Mutating an antibody Fv against a nucleotidyl transferase domain protein

The target is a polymerase nucleotidyl transferase domain-containing protein from unclassified Elusimicrobiota, and the sequence may represent just one domain.

Target sequence: MIDQEIVNRTIPILKSYGVARASIFGSFVRGEQTPKSDIDLLIQPPLGMTLFGLGGLCSDLEDALHRPVDLVQYDFIKPSLRKTIMNEKIDIL

Starting Fv: VH: EVQLVQSGAEVKKPGASVKVSCKASGYTFTEYHMSWVRQAPGQRLEWMGYITGKSGMAKYNEKFTGRVTITRDTSASTAYMELSSLRSEDTAVYYCARIGKYDDEDYGGYFDYWGQGTLVTVSS VL: DIQMTQSPSSLSASVGDRVTITCRASQDVDDQLNWYQQKPGKAPKLLLYYATNLQSGVPSRFSGSGSGTDYTLTISSLQPEDFATYFCQQDFEYPFTFGGGTKVEIK

Predicted starting complex, target first:
């Protein structure tokens, strides 16, 4: 499976930004990833996190995982994908 | 009981701004998103945007081209909507409406409780 | 934007009648379709969400059906308090959009 390495590298970075809730979803959970696939993460940002903070978090995750990262907030899941994402996600934090 | 109580009616001139408040009670304010919806006389309802409960970030209908700002004060359990550069076609009743949940962390996009509405009249 | 078209725009009915209102979306909304009732001078009231789920406190004479692009609100036996305007709304994609409404009047 995934990718305990992905999880192990992700959690410390999330915690350093004050993120206490996160999940992984998408192709990496389904085993359908390609060399071009992003790692898809759901996060709950802490109160007061700015767009700059989210950008910094994304950049640090990409550096640590050596792969593009797509950060999605639980509160802003694209409505047309909500059912799919909520059914497939695996909670990591 | 969930209640959403809005500020009173406003009369404004073109070019002005209006800020409508929506005080919530009967639930934990930060656990739900709050939406704003308007209805011009004889017209359909029109979604303006919402603010998230936990993080306080807003999502807007792009139709309003940056004229709308949605904020909140969590200590007062109050959401706000400000519409700037008012035009006569902005004359409408403005509602706050809470976004419902399917489950504890699974939000829908339906509006389960509504404020009483705030009439904003824009006239020269 | 997803366009929501309701039909009819108005209808006349008697107490006890079965009333059917339709809502058509310009694309598949995967049951992410909600229904509201609005009386003159009042805020809308949620009746149904996710096409078929009855909101708490709403009488069982209201029901929803449909899939894809075509959805229906049914009132099985119209009551005096049901004379109002009814709106559908999609929450499948932003911006959330509403139908133009169906006014149900006394015959």
């Amino acid at each position: 499976m995934i990718d305990q390495e992905i999880v192990n590298r992700t959690i410390p970075i999330l915690k350093s930004y004050g993120v206490a809730r996160a999940s992984i979803f998408g192709s990496f959970v389904r085993g359908e990833q390609t060399p071009k696939s992003d790692i898809d993460l759901l996060i709950q940002p802490p109160l007061g996190m700015t767009l700059f903070g989210l950008g910094g978090l994304c950049s640090d995750l990409e550096d640590a995982l050596h792969r593009p990262v797509d950060l999605v907030q639980y509160d802003f899941i694209k409505p047309s994908l909500r059912k799919t994402i909520m059914n497939e996600k695996i909670d990591i934090l | 009981e969930v209640q959403l109580v809005q500020s009173g009616a406003e009369v404004k001139k073109p070019g002005a701004s209006v800020k409508v408040s929506c005080k919530a009670s009967g639930y934990t304010f930060t656990e739900y998103h709050m939406s704003w919806v308007r209805q011009a006389p004889g017209q359909r309802l029109e979604w303006m945007g919402y603010i998230t409960g936990k993080s306080g970030m807003a999502k807007y209908n792009e139709k309003f081209t940056g004229r709308v700002t949605i904020t909140r004060d969590t200590s007062a359990s109050t959401a706000y909507m400000e519409l700037s550069s008012l035009r006569s076609e902005d004359t409408a009743v403005y509602y706050c409406a809470r976004i419902g949940k399917y489950d504890d962390e699974d939000y829908g996009g339906y509006f389960d409780y509504w404020g009483q509405g705030t009439l904003v009249t824009v006239s020269s | 934007d997803i366009q929501m078209t309701q039909s009819p725009s108005s209808l006349s009915a008697s107490v006890g009648d079965r009333v059917t209102i339709t809502c058509r979306a310009s694309q598949d909304v995967d049951d992410q379709l909600n229904w509201y009732q609005q009386k003159p001078g009042k805020a809308p009231k949620l009746l149904l969400y996710y096409a078929t789920n009855l909101q708490s406190g709403v009488p069982s004479r209201f029901s929803g059906s449909g899939s894809g692009t075509d959805y229906t609100l049914t009132i099985s036996s119209l009551q005096p308090e049901d004379f109002a305007t009814y709106f559908c709304q999609q929450d499948f994609e932003y911006p959330f959009t509403f139908g133009g409404g169906t006014k149900v009047e006394i015959k």

The site spans strand residues Arg21, Gln44 and Gln73, loop residues Leu47 and Tyr74 to Ile77, and helical residues Pro79, Ser80, Arg82, Lys83 and Met86. Antibody residues are labelled heavy or light and numbered sequentially along each chain; unlabelled residues belong to the target. All structures and outcomes here are computed, not measured. Each design is made from the baseline, the best so far, and compared with it.

Design 1. Heavy His33→Ser/heavy Glu105→Pro underperforms in silico. In the baseline, the CDR-H1 histidine rests against Asp75 and the CDR-H3 glutamate forms a salt bridge with Arg21. The variant cannot be placed reliably, and either mutation could be responsible.

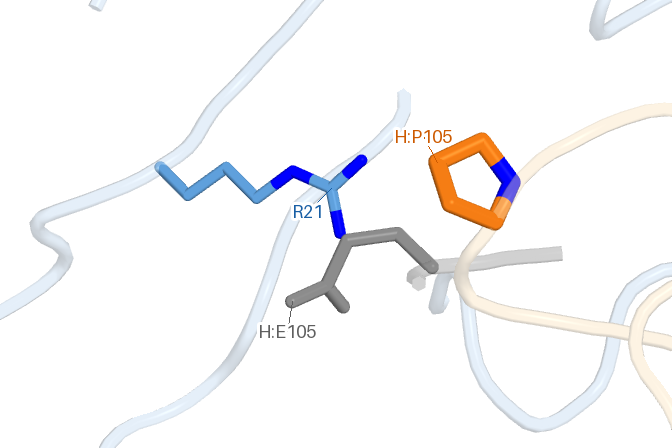
Heavy Glu105→Pro beside Arg21, with the old side chain gray, the new one orange and target residues blue. Only one of the repeated predictions is pictured each time, with dashes for its possible hydrogen bonds; the discussion ignores those that don't recur across predictions.

Design 2. Light Tyr94→Asn is predicted to be deleterious. This CDR-L3 tyrosine lies against Pro79, and the variant's binding mode is uncertain. Aromatic faces suit proline rings, so a small amide probably offers too little surface.

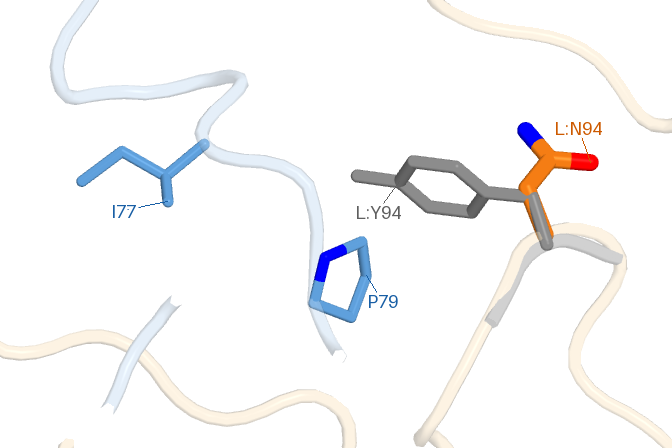
Light Tyr94→Asn near Ile77 and Pro79, laid onto the earlier design's pose.

Design 3. Heavy Met57→Leu is predicted to be neutral, and the baseline stays. The CDR-H2 methionine touches Phe76. Leucine keeps the hydrophobic character, although the modelled complex is too uncertain to show whether it keeps the contact.

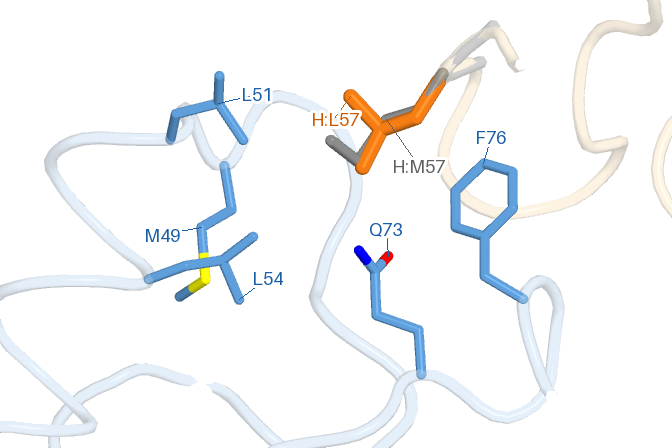
Heavy Met57→Leu with Leu51, Gln73 and Phe76.

Design 4. Heavy Tyr102→Trp/light Phe96→Gly underperforms in silico. The original rings meet Arg82 and Pro79, respectively. Tryptophan may crowd the arginine, or glycine may leave a gap beside the proline; no dependable structure emerges to distinguish these possibilities.

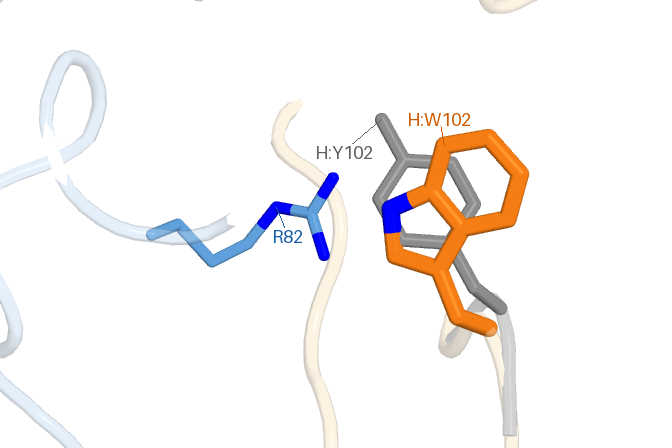
Heavy Tyr102→Trp near Arg82, laid onto the earlier design's pose.

Design 5. For heavy Asp106→Trp/light Phe92→Ser, the predicted effect is deleterious. The aspartate pairs with Arg82 and touches Met86, while the phenylalanine covers Ser80 and shares a backbone hydrogen bond with it. The new arrangement is unresolved, but losing either the charge or the ring could be costly.

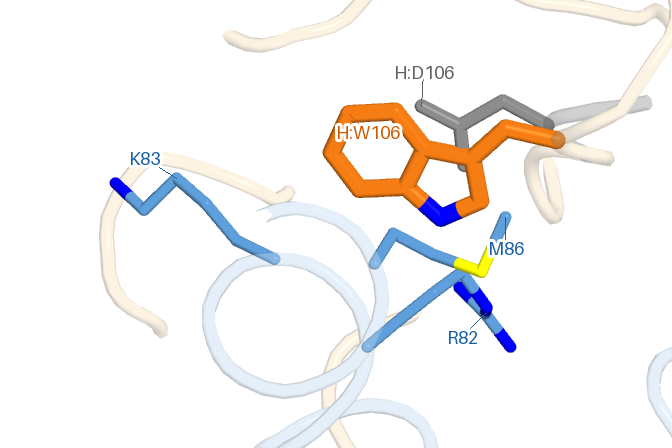
Heavy Asp106→Trp with Arg82, Lys83 and Met86.

Design 6. Heavy Lys54→Asn/light Tyr94→His falls short of the baseline in silico, with no trustworthy placement. The lysine reaches Gln44 and the tyrosine meets Pro79. A smaller, more polar ring may suit Pro79 poorly, echoing design 2, though the shortened heavy side chain could also contribute.

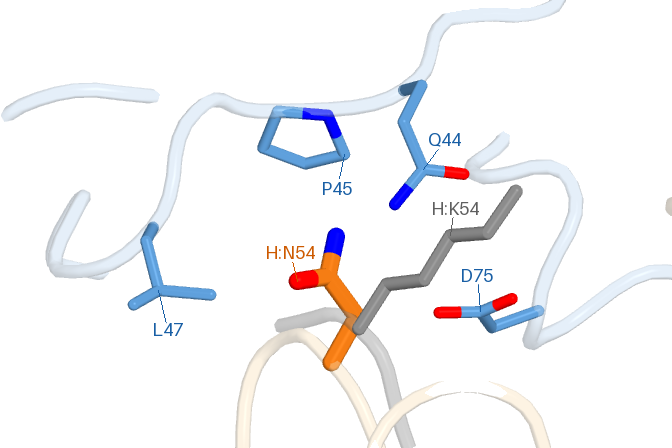
Heavy Lys54→Asn with Gln44, Leu47 and Asp75.

Design 7. Heavy Ala58→Asp/light Phe92→Glu is predicted to be deleterious. The alanine only grazes Phe76, whereas the phenylalanine sits against Ser80. Both become acids, which are costly to shield from water, but the complex is too poorly defined to blame either.

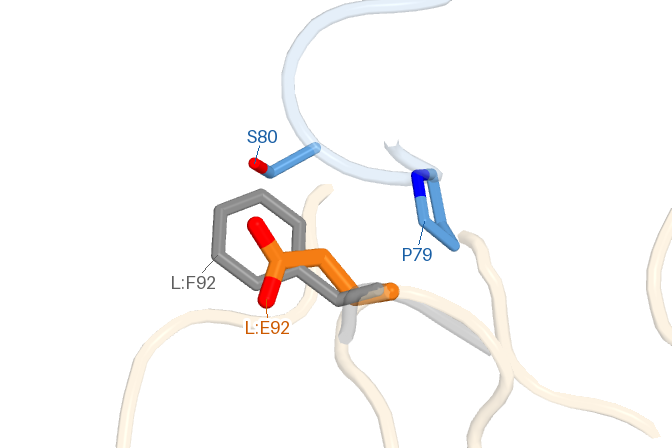
Light Phe92→Glu with Pro79 and Ser80.

Design 8. Heavy Tyr50→Phe/heavy Thr52→Val outperforms the starting Fv in silico and becomes the baseline. Both CDR-H2 residues lose a hydroxyl while keeping roughly their shape. Heavy Phe50 gives up a hydrogen bond to the Asp75 backbone but stays against Phe76, and heavy Val52 still meets both residues. A less polar surface plausibly suits Phe76, though the credit belongs to the pair.

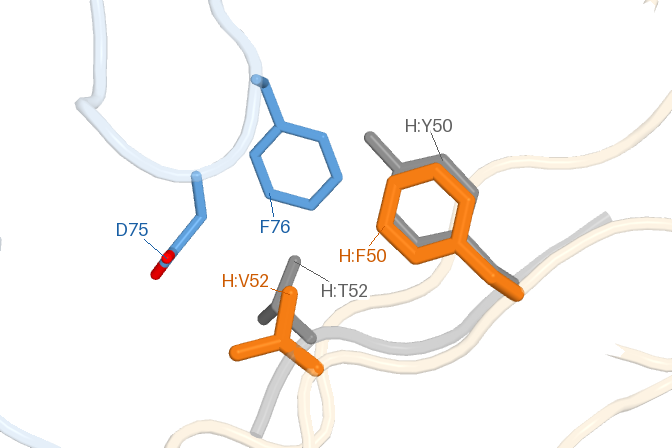
Heavy Tyr50→Phe/heavy Thr52→Val with Asp75 and Phe76.

Design 9. Heavy Glu105→Pro is predicted to be beneficial and is carried forward. Proline cannot form the salt bridge, but it remains against Arg21 and adds Tyr74, while heavy Asp104 takes over the charge pairing. Heavy Met57 also gains Leu51, and light Phe96 loses Pro79. This points to heavy His33→Ser as the likely problem in design 1, although the baseline has since changed.

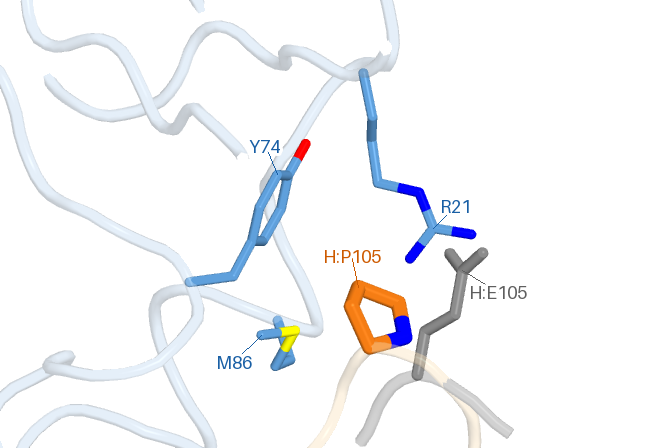
Heavy Glu105→Pro with Arg21, Tyr74 and Met86.

Design 10. Light Tyr50→Leu makes no clear difference in silico and is not kept. The CDR-L2 tyrosine donates or accepts a hydrogen bond at Lys83, whereas leucine merely brushes Arg82. That bond appears dispensable, perhaps because light Asp30 also engages the lysine.

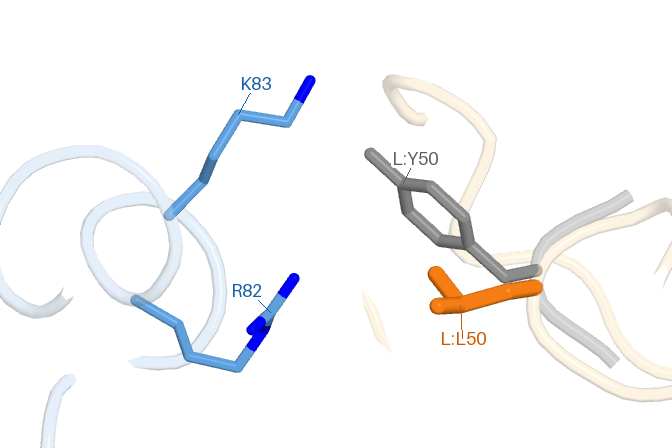
Light Tyr50→Leu with Arg82 and Lys83.

Design 11. Heavy Lys59→Asp/light Phe92→His underperforms in silico. Histidine keeps both the backbone bond and the contact with Ser80, but the short aspartate scarcely reaches Phe76. Heavy Tyr102 shifts from Arg82 to Gln44 and Asp75, heavy His33 loses a hydrogen bond to Asp75, and heavy Met57 leaves Leu51. The cost may lie in this wider rearrangement.

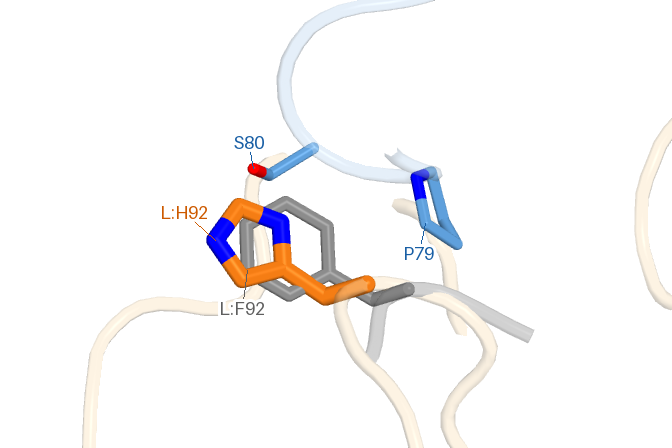
Light Phe92→His with Pro79 and Ser80.

Design 12. Light Tyr50→Trp is predicted to be strongly deleterious, and the complex is no longer well defined. Since leucine is tolerated without the Lys83 hydrogen bond, the indole's bulk is a likelier cause than loss of that bond.

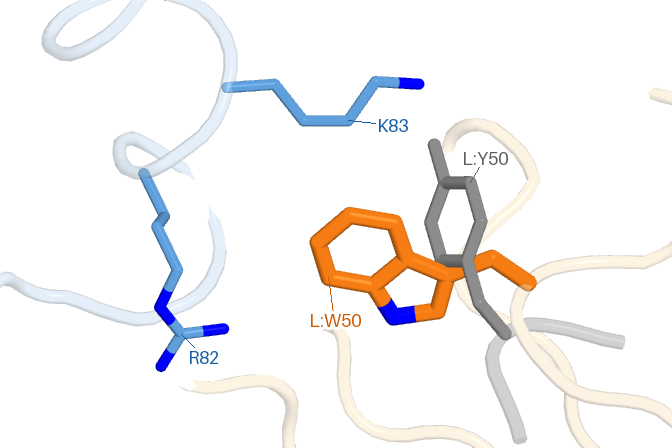
Light Tyr50→Trp with Arg82 and Lys83.

Design 13. Light Asp30→Glu comes out neutral in silico and is set aside. The longer CDR-L1 acid loses the salt bridge with Lys83 and finds no stable partner, while heavy Pro105 slips off Arg21. The contacts do not explain why these losses cost so little.

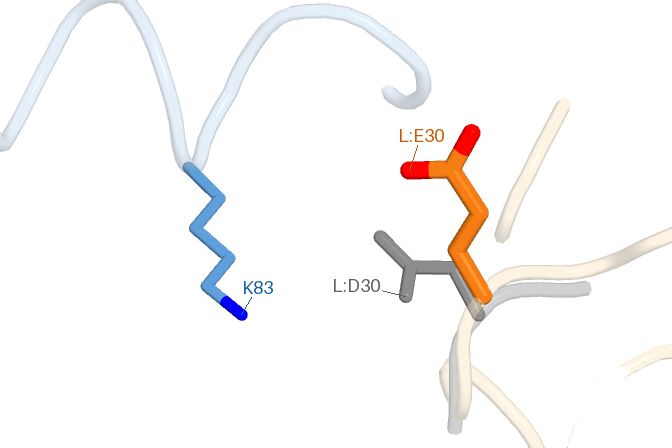
Light Asp30→Glu beside Lys83.

Design 14. Heavy Ala58→Tyr/heavy Tyr107→Arg underperforms by a wide margin in silico. Both original residues are peripheral, the alanine near Phe76 and the tyrosine near Tyr74, Asp75 and Arg82. Added bulk or repulsion from Arg82 could be responsible, but no reliable structure supports either idea.

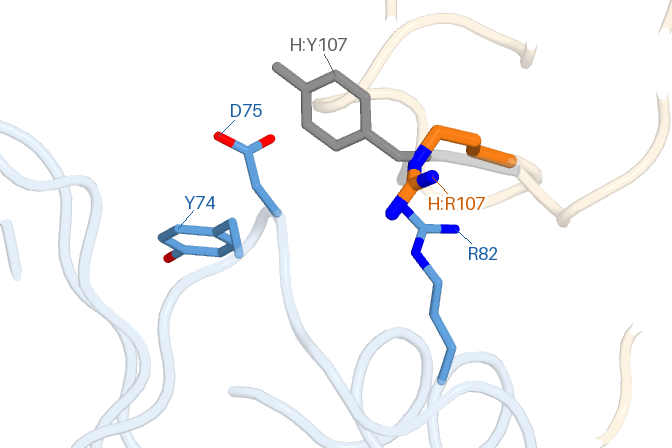
Heavy Tyr107→Arg with Tyr74, Asp75 and Arg82.

Design 15. Heavy Pro105→Phe/light Tyr50→Val is predicted to be strongly beneficial and becomes the baseline. Phenylalanine keeps Arg21 and Tyr74 and extends to Gln44. Valine gives up the Lys83 bond and makes no lasting contact, and the pairings of heavy Asp104 with Arg21 and heavy Met57 with Leu51 disappear. A broad ring against arginine and tyrosine is an attractive explanation, but neither mutation is tested alone.

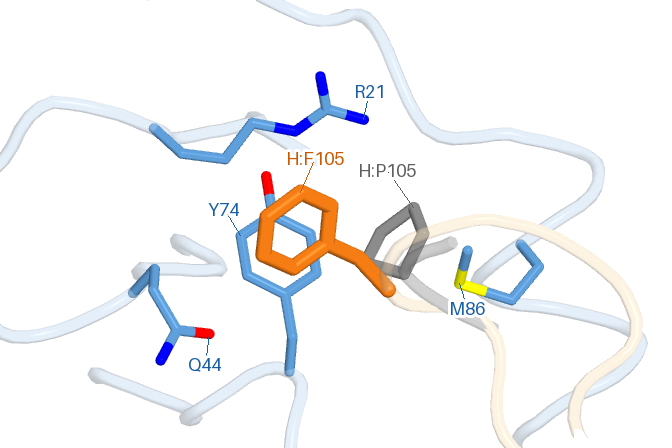
Heavy Pro105→Phe with Arg21, Gln44, Tyr74 and Met86.

Design 16. With heavy Tyr102→Trp/heavy Asp106→Tyr, the design badly underperforms in silico and its placement is uncertain. Both original residues engage Arg82, and the aspartate also meets Met86. Enlarging both while removing the negative charge may crowd the arginine and leave it unpaired.

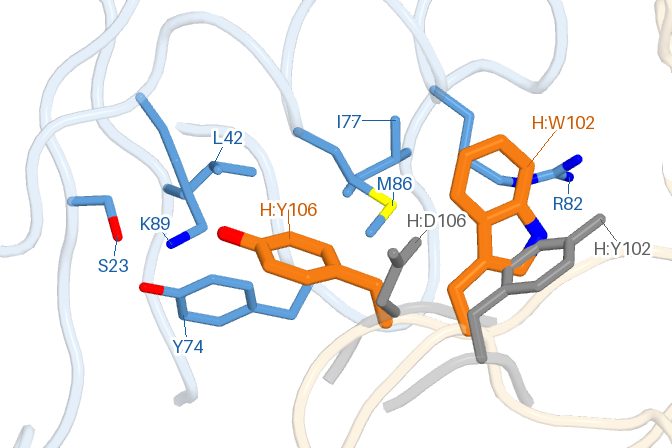
Heavy Tyr102→Trp/heavy Asp106→Tyr with Tyr74, Arg82 and Met86.

Design 17. Heavy Lys59→Glu/light Tyr94→Trp is predicted to be neutral, leaving the baseline unchanged. Glutamate largely withdraws from Phe76, while tryptophan keeps Pro79 and reaches Phe76, so the two may offset each other. Heavy Tyr107 gains a hydrogen bond to Asp75 and light Asp30 adds contact with Lys83, but light Gln32 loses its bond to the Pro79 backbone.

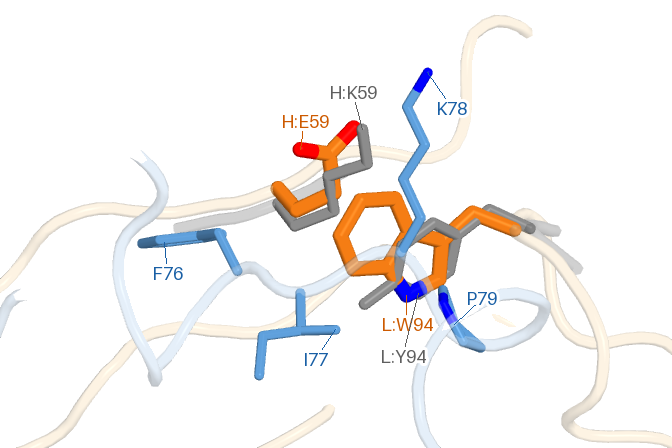
Heavy Lys59→Glu/light Tyr94→Trp with Phe76, Lys78 and Pro79.

Design 15 is the best overall, far outperforming the starting Fv in silico with a confidently modelled interface. It carries heavy Tyr50→Phe/heavy Thr52→Val/heavy Glu105→Phe/light Tyr50→Val.

Final Fv: VH: EVQLVQSGAEVKKPGASVKVSCKASGYTFTEYHMSWVRQAPGQRLEWMGFIVGKSGMAKYNEKFTGRVTITRDTSASTAYMELSSLRSEDTAVYYCARIGKYDDFDYGGYFDYWGQGTLVTVSS VL: DIQMTQSPSSLSASVGDRVTITCRASQDVDDQLNWYQQKPGKAPKLLLYVATNLQSGVPSRFSGSGSGTDYTLTISSLQPEDFATYFCQQDFEYPFTFGGGTKVEIK

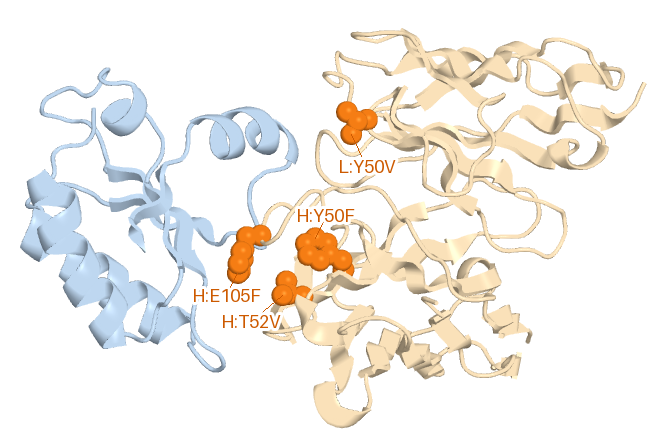
The final complex, with the target pale blue, the binder pale orange and side chains that differ from the start as orange spheres.

The predictions favor nonpolar cover for the target's loop and neighbouring strands. Heavy Phe50 and Val52 meet Phe76, joined by heavy Met57 and Lys59, while heavy Phe105 spans Arg21, Gln44 and Tyr74 without needing a salt bridge. Along the helix, they favor a large aromatic at light 94 against Pro79 and retaining light Phe96 and Phe92 at Pro79 and Ser80.

The favored design also keeps selected polar contacts: heavy His33 with Asp75, light Gln32 with the Pro79 backbone, light Asp30 with Lys83, and heavy Asp106 with Arg82, flanked by heavy Tyr102. Of the two salt bridges, the one to Lys83 appears expendable. Light 50 needs no hydrogen bond and accepts a modest aliphatic side chain.

The clearest predicted liabilities are tryptophan at light 50 and asparagine at light 94. Shrinking heavy His33, adding bulk at heavy 102 or 106, replacing light Phe92 with polar residues and altering heavy 58 or 107 also look unfavorable, though that evidence comes only from paired mutations.